Engineer: The target is a class II aldolase/adducin family protein from Methanobrevibacter.

Target sequence: MNDDVSKLIEVCNNIYDRQLVSGKSGNVSIRLGDYIAITPTLKPINGLNEKEIVLVDMDGNSLTNGDPSSEVGMHLGIYKKRDDINAIIHTHSPYATGFSFNYEKLKILEDYSKFYNINLSSVDYENPGSKELALKASEKIIKNDALILKKHGILCAGKNLKETESLIIFIEESAKTKFISIMLNSVKDIE

Starting minibinder: RRSNVNEELLEEIQSLREGFLAQEKEELEEGDPNSPYFREIQEAIGLSTTAIAKVKAVLAEQAAQ

Folding the sequences together gives this model.
């Protein structure tokens, strides 16, 4: 329990240090048997202490003090669809999110991820925290490891925190690499 | 694929830049404009602005030939 929550907090600090979140954006959860531990709403995810992590049952009831992330419905929906998923990380990763505003360029990221055996897909925009977003994300995750939430952010789901953290970092680094490649090689293609 | 490639490239870069501009607008309204996170978005806008200028200059040179 406490070791798992400490690792959740460490991941939250890492994704903050990597500039994948800003302000109070982003949320991380882990499955702990019949309930989840999730980051709180309206607080920066860096520098959290264990008492600020919220335990929530699969019906959405908080088992501890504090209010869970506004995206808790999306996290729970995903855990209900995939028993093999034990960690979920959602960020507003700047380069991957920036790509998501341009429909035609998402294919580049999906194809690049597939080359590395990562199933990346996308979900059309829904209001953050909405039931509609949770339903669409939980349906799409069935065949995917990661989702681009168009005009919103990125979500990764995995068997543990370590793998899920590596995946969300890889997706953002891939997006940045592809963006920079397009920008720096534009003149070369002219020749 | 010479001039058509350059025009397609220009459209691609403009579309990417528009995405980062939309993200910048959201961060100015909802986020922290002084954060390193916001700086990443501004750097993407800057890179695409420079790339647009370069491609436009080449297209203008080709039209003059």

Analyst: The structures and binding outcomes here are all predictions, with no affinity measurements behind them.

Engineer: What does Tyr37→Arg, in the binder's second helix, do?

Analyst: It is predicted to boost binding, so this mutant becomes the parent, the design that further swaps build on. Like tyrosine, arginine lies against the target's Val21, Ser22, His92 and Pro94 and hydrogen-bonds to the His92 backbone. It leaves target Leu20 and trades a backbone hydrogen bond to Gln19 for packing. Binder Phe20 also gains contact with Pro94 as binder Glu40 loses it. A flexible, positive side chain may suit these fairly polar loops better than a rigid ring.

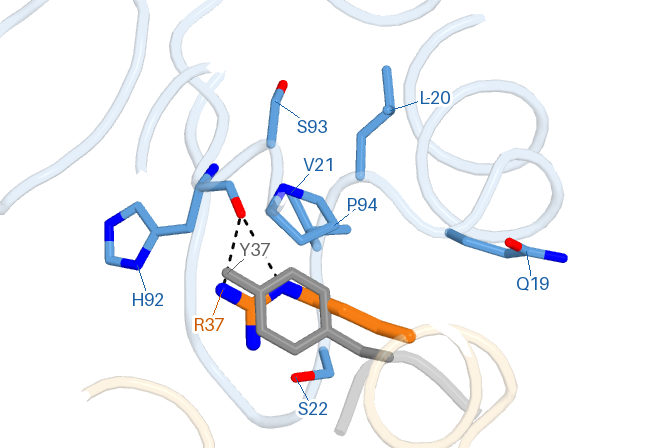
Tyr37→Arg, with the old side chain gray, the new one orange, and target residues including Gln19, Val21, Ser22, His92 and Pro94 blue. Here and below, any dashes link polar atoms that lie close in one sampled model; a bond that most other predictions lack is treated as absent in the text.

Engineer: And Ile41→Trp, a turn along that helix?

Analyst: The mutant is far inferior by the score, and the parent stays. Isoleucine only grazes target Pro94, and with tryptophan the binder cannot be placed reliably. There is probably too little room for so large a ring.

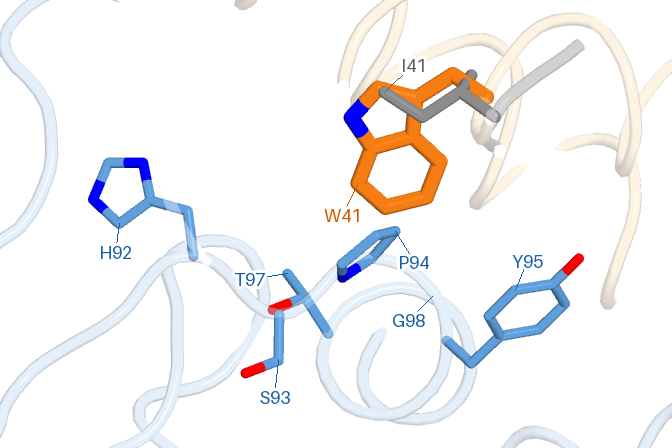
Ile41→Trp beside target His92, Pro94, Tyr95 and Thr97.

Engineer: How about its neighbor, Glu40→Thr?

Analyst: That one is superior by the score and is carried forward. Glutamate's salt bridge to target Lys176 goes, as does binder Ser48's contact with target Met183. In return, threonine hydrogen-bonds to target Gln19 and rests against Pro94 and Tyr95. Its hydroxyl and methyl seem to match this partly polar, partly hydrophobic spot.

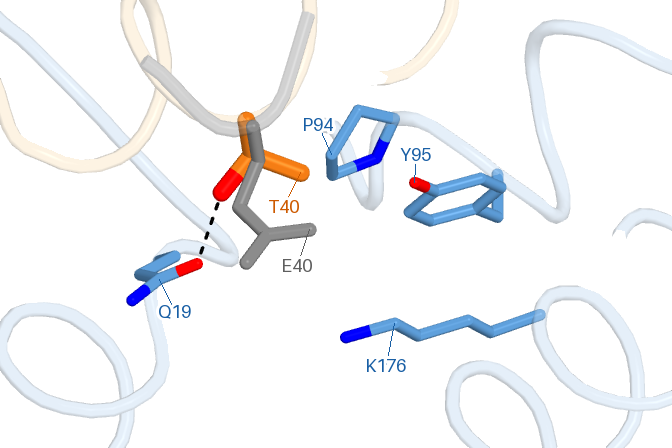
Glu40→Thr with target Gln19, Pro94, Tyr95 and Lys176.

Engineer: What comes of Gln23→Met, in the first helix?

Analyst: Predicted binding is about the same, so glutamine stays. Methionine keeps the contacts with target Pro94 and Thr97 and adds Phe101, but gives up a hydrogen bond to the Pro94 backbone. Binder Phe20 also slips off that proline. The gains and losses may cancel.

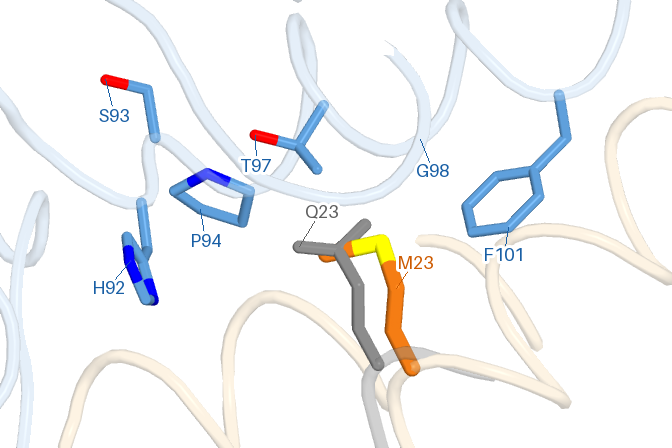
Gln23→Met near target Pro94, Thr97 and Phe101.

Engineer: And Ala22→Arg, just before it?

Analyst: This swap is predicted to diminish binding and is dropped. Both side chains touch target Phe101, so the contacts offer no clear cause. Possibly arginine pays for confining a long, charged chain without finding a polar partner.

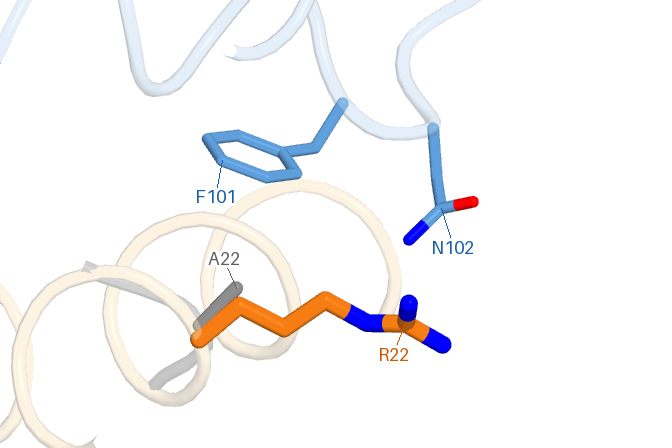
Ala22→Arg beside target Phe101 and Asn102.

Engineer: Back in the second helix, how does Arg37→Lys fare?

Analyst: It is roughly level with the parent by the score, and arginine remains. Lysine loses target Gln19 but keeps Val21, Ser22, His92 and Pro94, including the hydrogen bond to the His92 backbone. That suggests either long, positive hydrogen-bond donor can serve here.

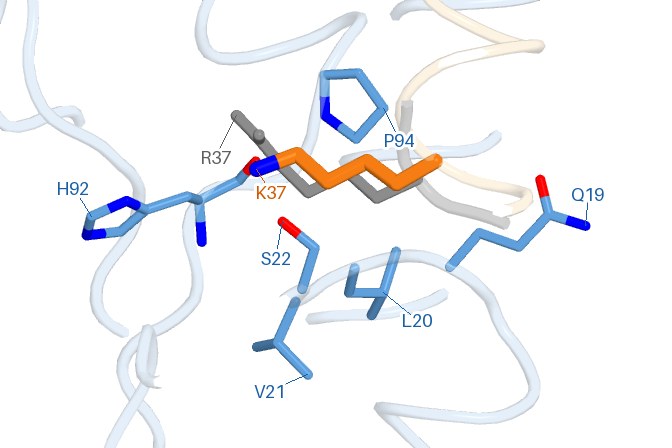
Arg37→Lys among target Gln19, Val21, Ser22, His92 and Pro94.

Engineer: What about Ala44→Leu, further along that helix?

Analyst: It is predicted to diminish binding sharply, so alanine stays. Leucine meets the same target rings, Tyr95 and Phe179, but the first helix's contacts shift. Binder Phe20 loses target Pro94 and Tyr95, binder Leu16 exchanges target Ile182 for Gly98, and binder Ser15 picks up target Phe101. The extra bulk seems to disturb a close fit around those rings.

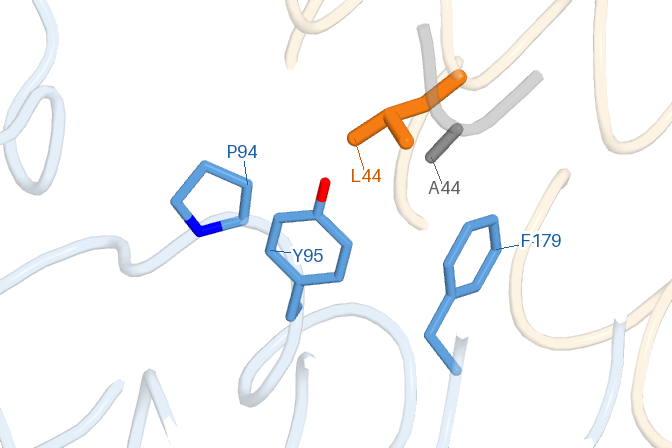
Ala44→Leu with target Pro94, Tyr95 and Phe179.

Engineer: And Lys54→Glu, late in the second helix?

Analyst: By the score it is far inferior, and it is discarded. Lysine leans on target Val187, whereas the mutant has no dependable modelled arrangement. Repulsion is one possible cause, since the target's acidic Asp189 and Glu191 follow closely in the chain.

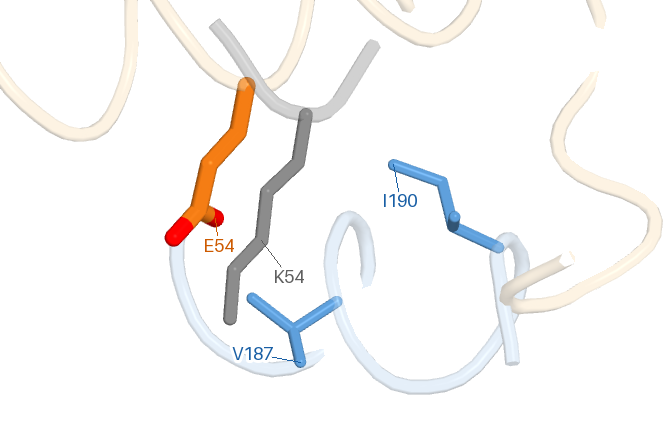
Lys54→Glu laid onto the parent's pose, with target Val187 and Ile190.

Engineer: What happens with Ala51→Ser, a turn earlier?

Analyst: The swap is predicted to diminish binding greatly and is not kept. Alanine sits against target Met183, and with serine no convincing complex emerges. A hydroxyl may be costly to bury against that nonpolar side chain.

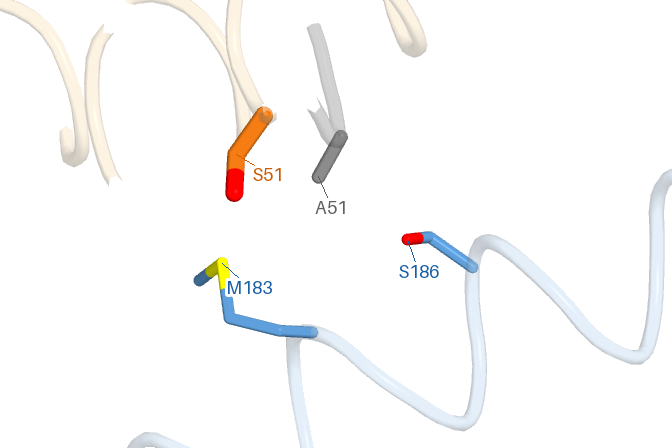
Ala51→Ser superimposed on the parent's pose, with target Met183 and Ser186.

Engineer: How does Asp32→Glu, in the loop between the helices, compare?

Analyst: It leaves predicted binding essentially unchanged, and the parent stands. Aspartate has no consistent partner, while the longer glutamate reaches target Gly23. Touching a glycine presumably buries little surface.

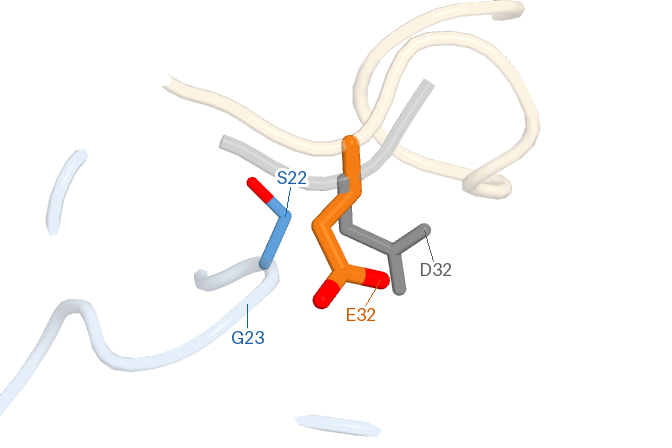
Asp32→Glu near target Ser22 and Gly23.

Engineer: And Pro36→Ser, where the second helix begins?

Analyst: The two are comparable by the score, so proline stays. Either residue touches target Gln19, suggesting the ring is dispensable. Binder Ser48 regains target Met183, as it does in the other neutral mutants and in Ala22→Arg, so that contact appears to count for little.

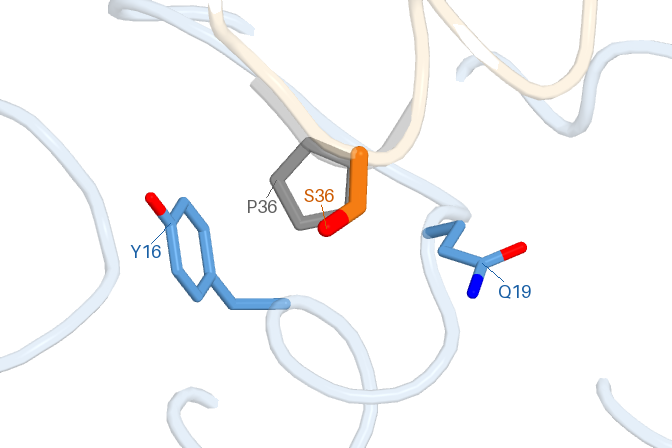
Pro36→Ser beside target Tyr16 and Gln19.

Engineer: What does Asn4→Val do in the binder's N-terminal loop?

Analyst: It is predicted to boost binding, and the mutant becomes the parent. Asparagine has no lasting contact, but valine settles against target Asn185 and Lys188, while binder Leu9 moves from target Ser186 to Asn185. A compact hydrophobic group may anchor this loose end on the carbon portions of those side chains.

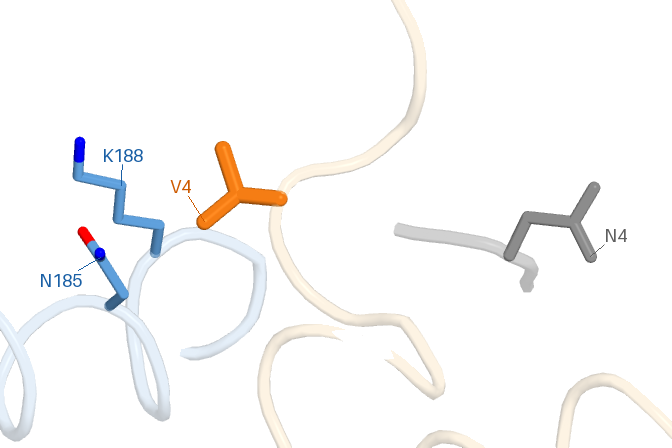
Asn4→Val with target Asn185 and Lys188, the old binder laid onto the new pose.

Engineer: How about Phe20→Trp, in the first helix?

Analyst: That mutant is greatly inferior by the score and is set aside. Phenylalanine nestles among target Pro94, Tyr95, Gly98 and Phe179, but with tryptophan the binding mode is uncertain. This hydrophobic pocket probably cannot take the larger ring system.

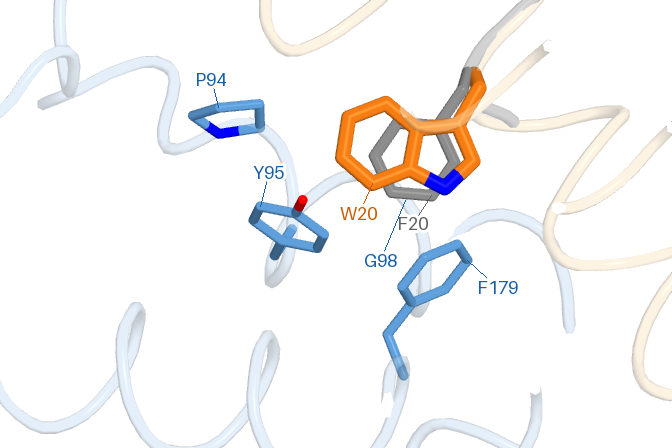
Phe20→Trp among target Pro94, Tyr95, Gly98 and Phe179.

Engineer: And Lys54→Arg, in the second helix?

Analyst: Arginine is superior by the score and joins the parent. It rests on target Val187 just as lysine does, so the contacts do not explain the gain. Together with the glutamate result, it suggests that positive charge suits this position, with arginine's broad tip perhaps fitting better.

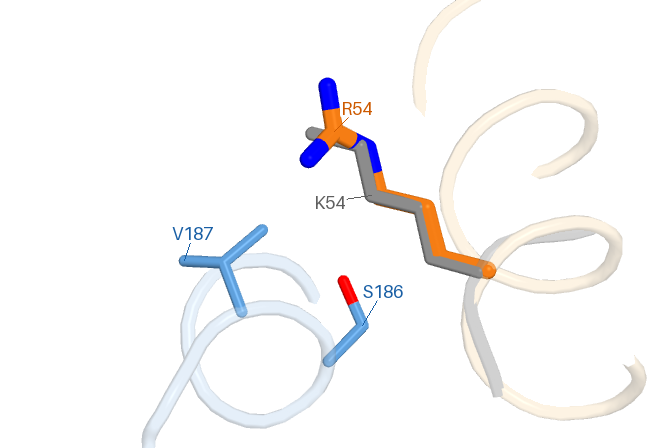
Lys54→Arg beside target Ser186 and Val187.

Engineer: What about Ala44→Ser, in the same helix?

Analyst: It is predicted to diminish binding severely, and the parent is retained. Alanine tucks against target Tyr95 and Phe179, while the serine mutant yields no trustworthy placement. Since leucine also fares badly, the position appears to need a side chain both small and nonpolar.

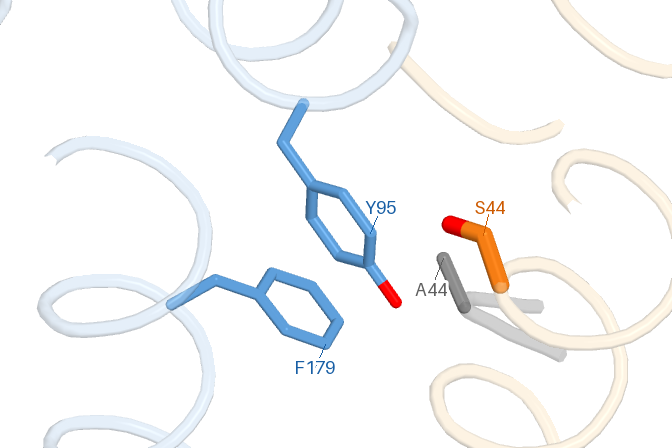
Ala44→Ser overlaid on the parent's pose, with target Tyr95 and Phe179.

Engineer: Which design comes out best overall?

Analyst: Asn4→Val/Tyr37→Arg/Glu40→Thr/Lys54→Arg, which is far superior to the start by the score and has a confidently predicted interface. In this complex binder Val4 lies against target Glu191, so its exact partners are less certain than the earlier pose implies.

Final sequence: RRSVVNEELLEEIQSLREGFLAQEKEELEEGDPNSPRFRTIQEAIGLSTTAIARVKAVLAEQAAQ

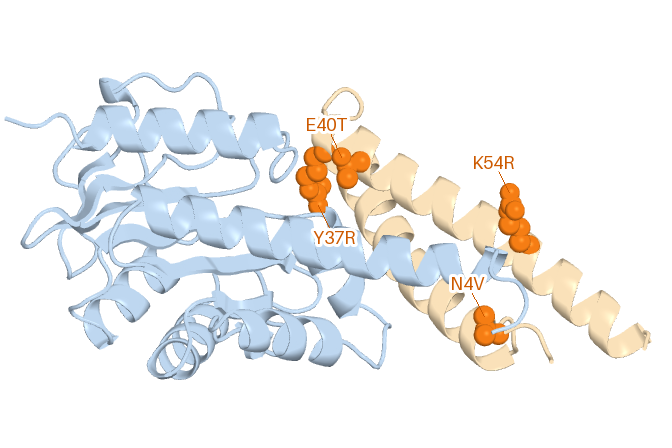
The whole final complex, with the target pale blue, the binder pale orange and the side chains that differ from the start as orange spheres.

Engineer: So what does this target want from a binder?

Analyst: The predictions favor a closely fitted hydrophobic center. Binder Phe20 occupies the pocket formed by target Pro94, Tyr95, Gly98 and Phe179. Binder Leu16 and Leu47 also cover Phe179, and binder Ile13 covers target Met183, though no swap tests these. Alanine is preferred at binder positions 44 and 51.

Around that center, they favor arginine or lysine at binder position 37 to reach the target's His92 backbone, threonine at 40 to combine packing with a hydrogen bond to target Gln19, arginine at 54 and valine at 4. Binder positions 23, 32 and 36 tolerate the swaps tried. The changes to avoid, by these predictions, are tryptophan at 20 or 41, leucine at 44, serine at 44 or 51, arginine at 22 and glutamate at 54.